Side-chain variants of a minibinder against a Lactobacillales DUF1492 domain-containing protein

The starting design is a 68-residue minibinder that sits with its second and third helices against a helical surface of a DUF1492 domain-containing protein from Lactobacillales. All structures and binding outcomes here are predictions from modeled interfaces, not measurements.

Target sequence: MLDIKSKLRRIRSLNQEINACIAERQSLYNSFLKSPQLKSDYVHGGKQVSLEDKYLKVIEMGEEINRKVDQLIDLKIEVSHLIDQLEDVRYRNVLRSYYLTEKTWEQVAVDNHWSYQHTMRLHGQALKELQEEIK

Starting design: SDEDEDVERRIAFFERLGAQPPTPEGLELMTELFEGFFDAALAVGNLSALIALTKVYIDYKYRYKLSQ

Co-folded model of the target and the binder:
């Protein structure tokens, strides 16, 4: 049985994976579509990777990004329903703001008029309560 | 550059639209704008814009699906 911390960790890792895919796709796009020097290097004697292979890779990365986005949205919906089972509005707010809306801890604290230390304490309490609810 | 300023203005506009309560018409508009704004940011090579636009779009779509 998967625990709640694993689900929350997966939301964060999916976000990181999506951003990494975006960055890698941008880098690949720049390396062959915006650089006449790269085209010259391919023609004049470097080891050749076809432009078709690079275009196919950019397309594949776009498709991968889309799949990860869909997975992230589905996981967020699942977690949102679990969070809704919590009776304490403070627990719902801290978990939703940080994991689903992806605010920083500082933003969560400011938005709720809590100290940073209080916010982190509520987070710990909210995780325990949420884990008990999904038994 | 003028192109970077245009991208930043598009991000700000997209963020304001994305903050609205989700509707079917809003999702259609956000999807269309995302495709165009993402392509423009990609062409300029503005990685932070690509990430920001994607975050706004993901959040809007998530809230839309949740409201269904």
């Amino acid at each position: 049985m998967l625990d709640i911390k694993s689900k929350l960790r997966r939301i964060r890792s999916l976000n990181q994976e999506i951003n990494a895919c975006i960055a890698e796709r941008q880098s690949l796009y720049n390396s062959f579509l915006k650089s006449p020097q790269l085209k010259s290097d391919y023609v004049h004697g470097g080891k050749q990777v076809s432009l078709e292979d690079k275009y196919l890779k950019v397309i594949e990365m776009g498709e991968e990004i889309n799949r990860k986005v869909d997975q992230l949205i589905d996981l967020k919906i699942e977690v949102s329903h679990l969070i809704d089972q919590l009776e304490d509005v403070r627990y719902r707010n801290v978990l939703r703001s940080y994991y689903l809306t992806e605010k920083t801890w500082e933003q969560v604290a400011v938005d709720n008029h809590w100290s940073y230390q209080h916010t982190m304490r509520l987070h710990g309490q909210a995780l325990k309560e949420l884990q008990e609810e999904i038994k | 550059s003028d192109e970077d300023e245009d991208v930043e203005r598009r991000i700000a506009f997209f963020e304001r639209l994305g903050a609205q309560p989700p509707t079917p018409e809003g999702l259609e508009l956000m999807t269309e704008l995302f495709e165009g704004f993402f392509d423009a940011a990609l062409a300029v090579g503005n990685l932070s814009a690509l990430i920001a636009l994607t975050k706004v779009y993901i959040d809007y779509k998530y809230r839309y699906k949740l409201s269904q």

Helix 3 of the binder supplies most of the interface. Its Leu47, Leu50, Ile51 and Thr54 cover a patch formed by target Asn19, Ile22, Ala23 and Gln26. Further along, binder Ile58 meets target Val69 and Leu72, Lys61 lies against target Ile73, and Tyr62 rests on target Ile73, Lys76 and Ile77. Binder Lys65 touches target Ile77 and forms a salt bridge with target Asp74. From helix 2, Leu42 contacts target Gln26 and Tyr29, and the Ala43 backbone hydrogen-bonds to target Lys34. Each design below edits the best binder so far, called the parent sequence.

Asp6→Glu versus the parent sequence: the predicted advantage goes to the variant. This helix 1 position has no lasting contact with the target as either residue, and the salt bridge from binder Lys65 to target Asp74 disappears. The contacts do not explain the gain. Glu6 is carried forward.

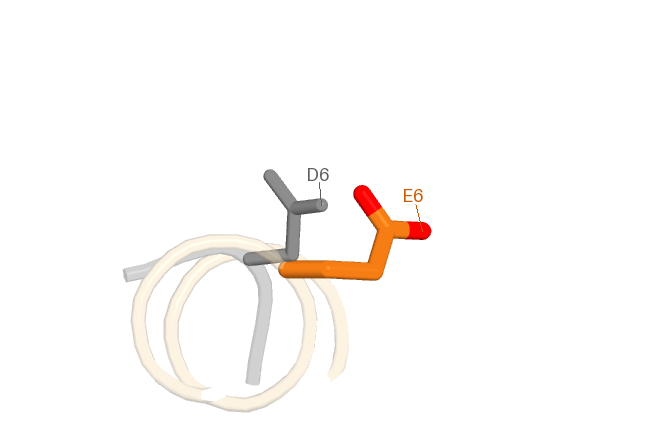
Asp6→Glu is shown with the old side chain in gray and the new in orange; target residues, blue in close-ups, are too distant to appear. In every panel, a dashed line is a polar contact in that particular model; the text follows the consensus of the predictions, so the two can differ.

Where Lys61→Met is made, the binder's predicted affinity slips. In the current parent, Lys61 both lies against target Ile73 and pairs with target Asp70. Methionine keeps the nonpolar contact but has no charge for the salt bridge, which probably accounts for the decline. Binder Tyr62 also loses touch with target Ile73.

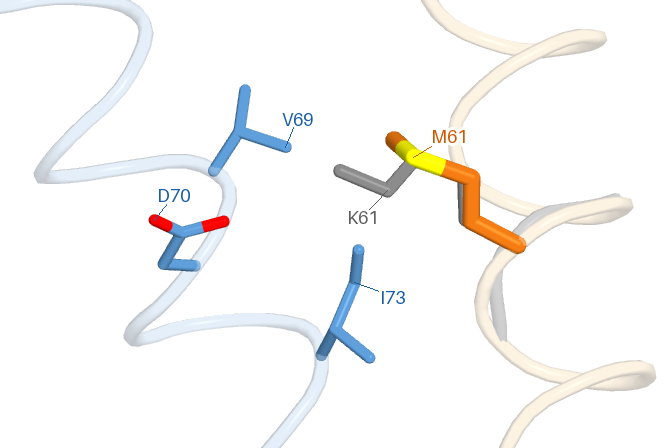
Lys61→Met is shown with target Val69, Asp70 and Ile73.

If we introduce Ile58→Leu + Leu66→Val, we see much looser predicted binding. Leu58 keeps target Val69 and Leu72 and adds Ile73, which binder Tyr62 gives up. Val66 leaves target Ser80 and only grazes Ile77. Elsewhere, binder Ile51 reaches target Ile22 and binder Lys55 pairs with target Glu102. Altered side-chain branching may spoil the fit of helix 3 despite these additions, but the cost cannot be assigned to either edit.

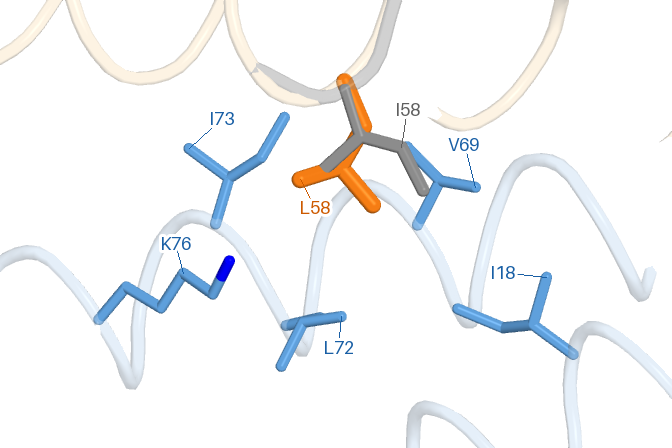
Ile58→Leu is shown with target Ile18, Val69, Leu72, Ile73 and Lys76.

Between Ile51→Met and the parent sequence, computed binding favors the parent. Methionine retains the contact that isoleucine makes with target Asn19 and extends to Ile22, while binder Lys55 gains a salt bridge to target Glu102. These added contacts leave the decline unexplained.

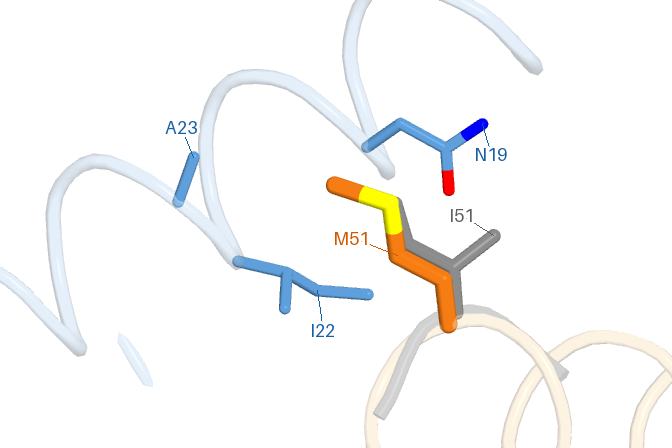
Ile51→Met is shown with target Asn19, Ile22 and Ala23.

Where Tyr62→His is made, predicted affinity falls sharply. Tyrosine lies across target Ile73, Lys76 and Ile77, whereas the histidine variant cannot be placed reliably on the target, so its contacts are unknown. A smaller, more polar ring plausibly makes a poor cover for a surface built from isoleucines and the hydrocarbon stem of a lysine.

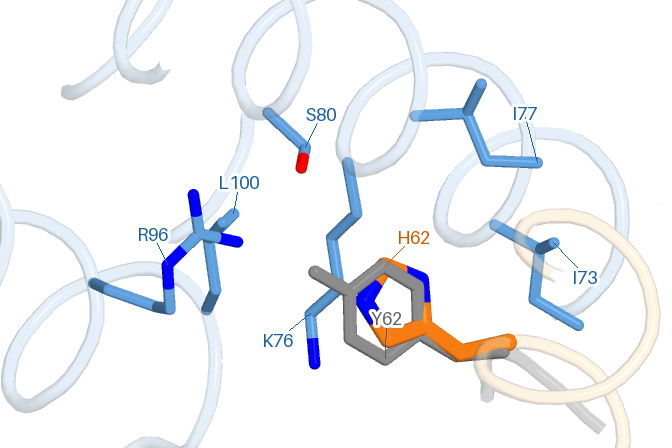
Tyr62→His is shown with target Ile73, Lys76, Ile77, Ser80, Arg96 and Leu100.

With Lys61→Leu, we can expect looser binding. Leucine, like methionine, stays on target Ile73 but forfeits the salt bridge to Asp70, and binder Tyr62 again loses target Ile73. The backbone hydrogen bond to target Gln26 also passes from binder Leu42 to Gly45. The similar results for differently shaped nonpolar residues suggest that the charge at position 61 matters.

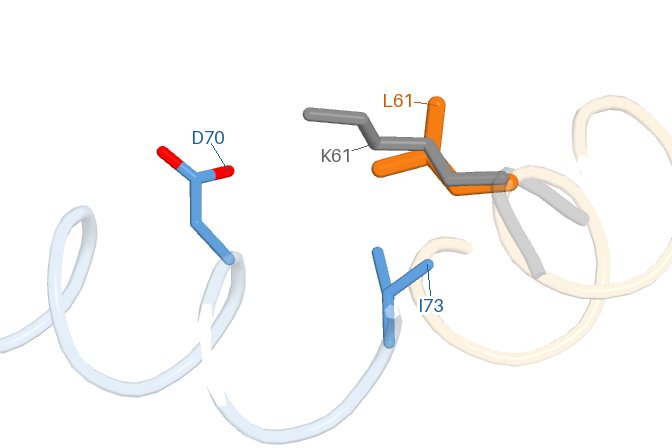
Lys61→Leu is shown with target Asp70 and Ile73.

Gly45→Asn versus the parent sequence is roughly a tie in predicted binding. Glycine, in the loop between helices 2 and 3, only brushes target Gln26 and Asn30. Asparagine hydrogen-bonds to both and rests against Asn30. Binder Leu47 also reaches target Gln26, and Lys65 regains its pairing with target Asp74, but the Leu42 backbone loses its bond to target Gln26. The new bonds may merely repay that loss and the cost of shedding water. The parent keeps Gly45.

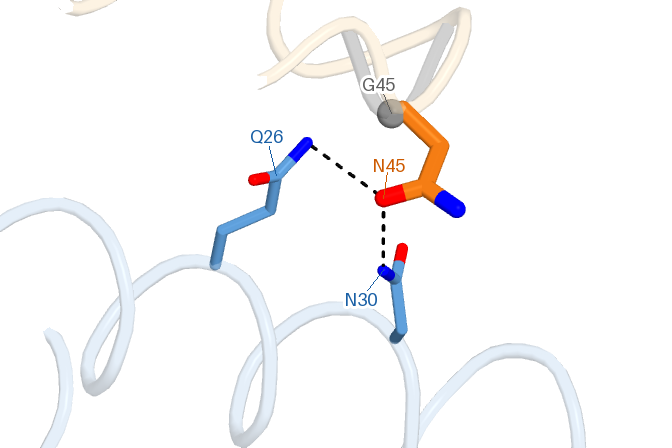
Gly45→Asn is shown with target Gln26 and Asn30.

Where Thr54→Phe + Tyr62→Trp is made, modeled affinity drops steeply. In the parent, Thr54 sits on target Ile22 and Tyr62 on target Ile73, Lys76 and Ile77. The variant has no dependable bound arrangement to compare with these. Enlarging both residues on the same helical face may prevent it from seating, although either edit alone could be responsible.

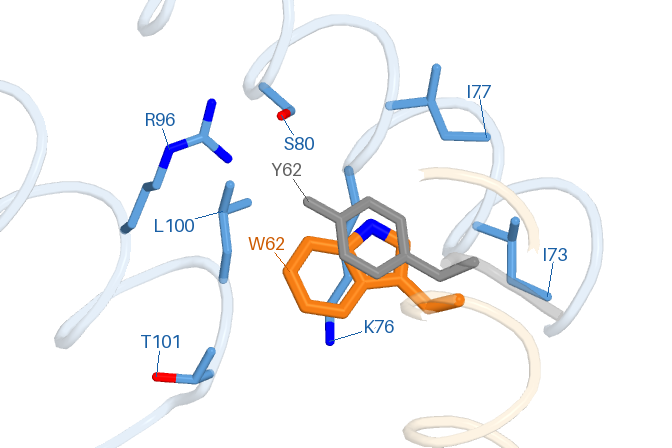
Tyr62→Trp is shown with target Ile73, Lys76, Ile77, Ser80, Arg96, Leu100 and Thr101.

If we introduce Thr54→Ser + Leu66→Asn, predicted binding holds about steady. Serine lacks the methyl group of threonine and nearly loses target Ile22, and binder Ile58 parts from target Leu72. Asn66 replaces leucine's packing against target Ser80 with a hydrogen bond and also contacts target Ile77. The losses and gains may cancel, or each may be small. Neither edit is retained.

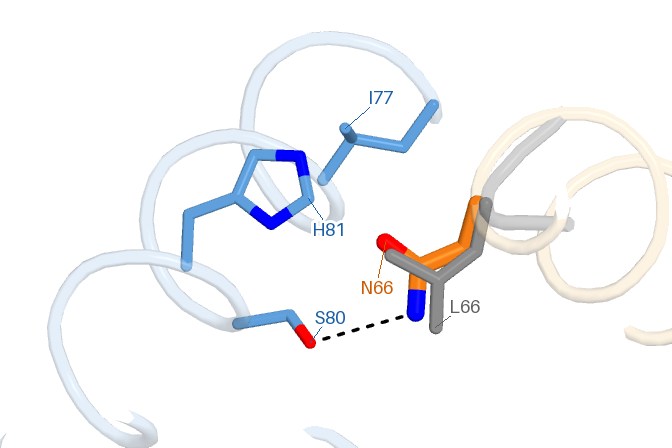
Leu66→Asn is shown with target Ile77, Ser80 and His81.

Phe34→Tyr + Tyr62→Phe versus the parent sequence: the variant has the advantage in computed binding. Position 34, in helix 2, makes no persistent target contact before or after. Phe62 keeps target Ile73, Lys76 and Ile77 and adds Leu100. Removing the hydroxyl while preserving the ring plausibly suits this largely nonpolar site, though an indirect contribution from Tyr34 cannot be excluded. Both edits are carried forward.

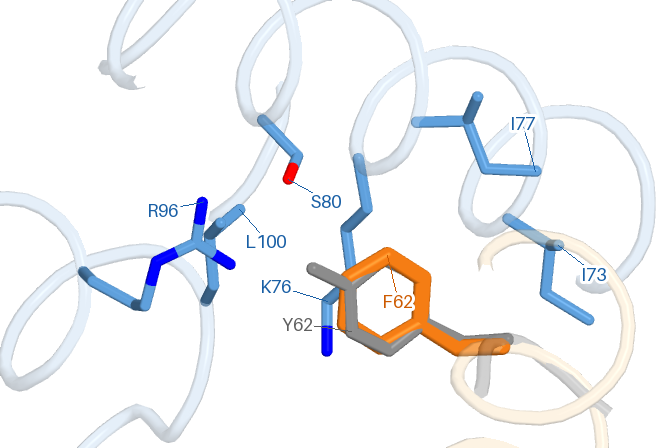
Tyr62→Phe is shown with target Ile73, Lys76, Ile77, Ser80, Arg96 and Leu100.

With Phe38→Trp + Phe62→Trp, expected affinity falls a long way. In helix 2, Phe38 only skims target Ile22 and Arg25, whereas tryptophan presses against both and reaches target Ile65. Trp62 touches the same residues as Phe62, and the binder Leu42 backbone loses its bond to target Gln26. Both designs containing Trp62 fare badly, which suggests that the ring is too bulky there, but neither tests it alone.

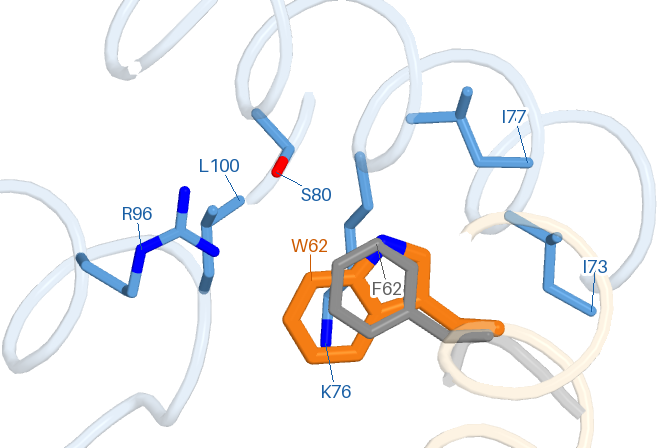
Phe62→Trp is shown with target Ile73, Lys76, Ile77, Ser80, Arg96 and Leu100.

Introducing Lys61→Phe gives much looser predicted binding. The contact with target Ile73 survives and the salt bridge to Asp70 is again lost. This time the binder also shifts on the target, breaking the Leu42 backbone bond to target Gln26 and separating Ile51 from target Asn19. A rigid ring seems to add a steric penalty to the loss of charge.

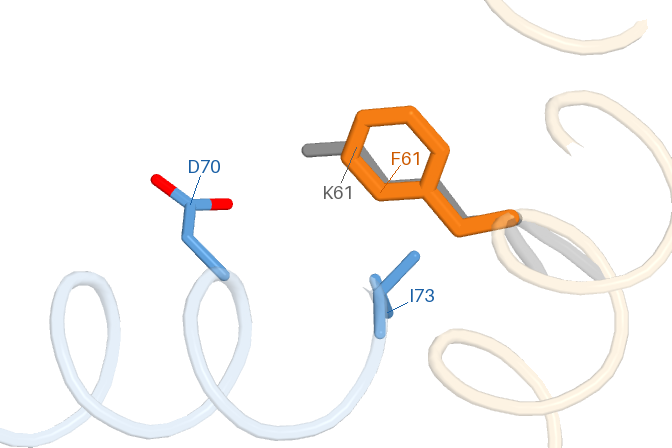
Lys61→Phe is shown with target Asp70 and Ile73.

Ile51→Leu and the parent sequence come out about even in modeled binding. Leucine keeps target Asn19 and adds Ile22, while the bond from the binder Leu42 backbone to target Gln26 is lost. As with methionine, reaching target Ile22 from this position brings no evident benefit. Ile51 stays.

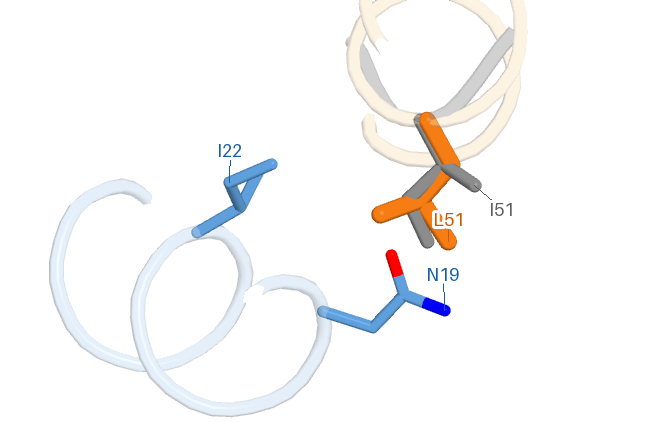
Ile51→Leu is shown with target Asn19 and Ile22.

Where Leu50→Gln is made, predicted affinity climbs. Leucine at this helix 3 position lies against target Ile22 and Gln26. Glutamine preserves the first contact and turns the second into a hydrogen bond. It probably suits this mixed patch because its methylene groups can cover isoleucine while its amide pairs with another amide. Binder Ile51 also gains target Ile22, and Phe62 gains target Ser80. Gln50 is carried forward.

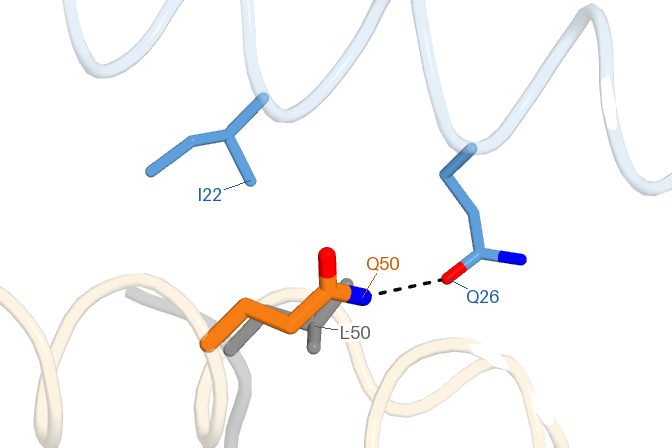
Leu50→Gln is shown with target Ile22 and Gln26.

If we introduce Leu42→Met, computed binding is essentially unchanged. This helix 2 residue keeps its backbone bond to target Gln26 and its contact with Tyr29, while its side chain trades target Gln26 for Arg25 and Val58. The site appears to accept either nonpolar chain, and the parent keeps Leu42.

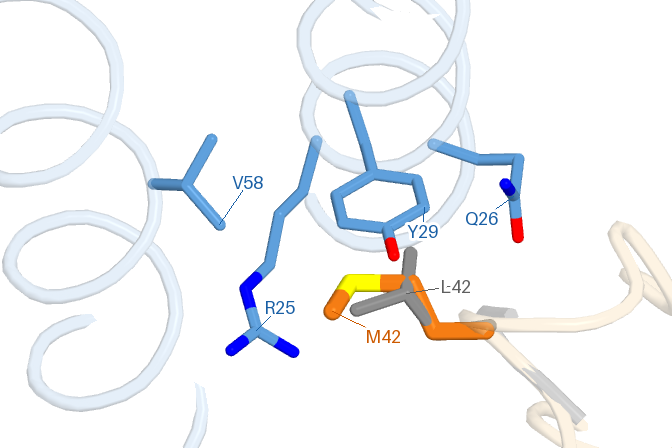
Leu42→Met is shown with target Arg25, Gln26, Tyr29 and Val58.

Ile51→Asn versus the parent sequence: predicted binding is about level. Isoleucine rests on target Asn19 and Ile22, which asparagine hardly reaches, and binder Leu47 picks up target Gln26. Close packing at position 51 therefore seems to contribute little, although this does not explain the cost of methionine. The edit is not retained.

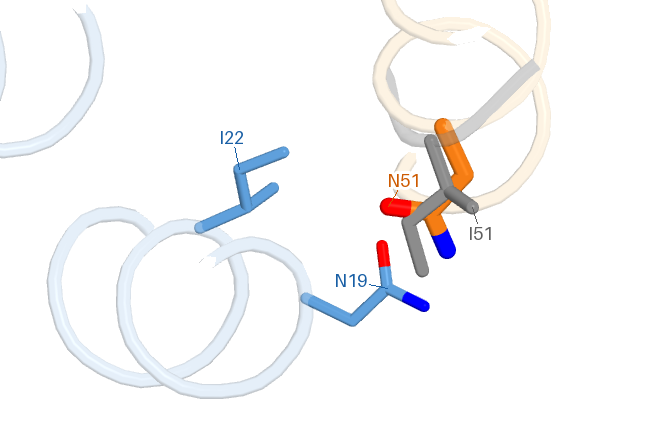
Ile51→Asn is shown with target Asn19 and Ile22.

The best design overall carries Asp6→Glu + Phe34→Tyr + Leu50→Gln + Tyr62→Phe. It is predicted to bind far better than the starting design, and its interface is modeled with confidence.

Final design: SDEDEEVERRIAFFERLGAQPPTPEGLELMTELYEGFFDAALAVGNLSAQIALTKVYIDYKFRYKLSQ

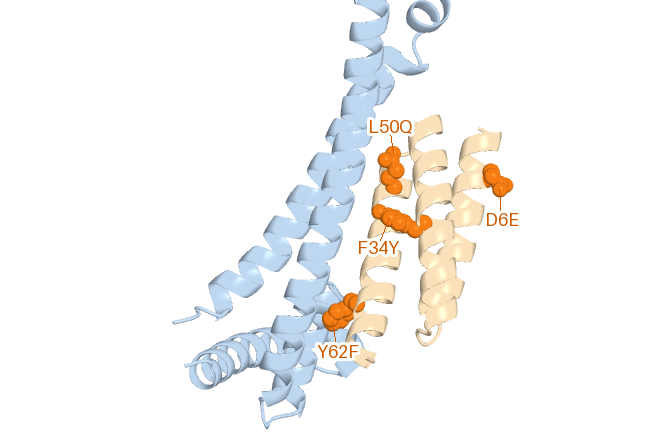
The final complex is shown with the target in pale blue, the binder in pale orange and the side chains that differ from the start as orange spheres.

Against this target, the predictions favor a helix that covers exposed nonpolar residues and offers partners to the polar groups beside them. Binder position 62 does best with a six-membered aromatic ring, and phenylalanine, tested together with Tyr34, ends up against target Lys76, Ile77, Ser80 and Leu100. Position 61 favors lysine, which covers target Ile73 and pairs with Asp70. Position 50 favors glutamine, which covers target Ile22 and hydrogen-bonds to Gln26. In support, binder Phe38, Leu47, Ile51 and Thr54 surround target Ile22, Ile58 sits on target Val69 and Leu72, Leu42 holds target Gln26 and Tyr29, Lys65 pairs with target Asp74, and Leu66 meets target Ser80.

The predictions tolerate methionine at binder position 42, asparagine at 45, leucine or asparagine at 51, and Ser54 together with Asn66. They disfavor nonpolar replacements for Lys61, histidine at 62, methionine at 51, Leu58 combined with Val66, and Trp62 combined with a larger aromatic residue at 38 or 54. Overall, they reward side chains that match the local size and polarity of the target more than those that simply touch more of it.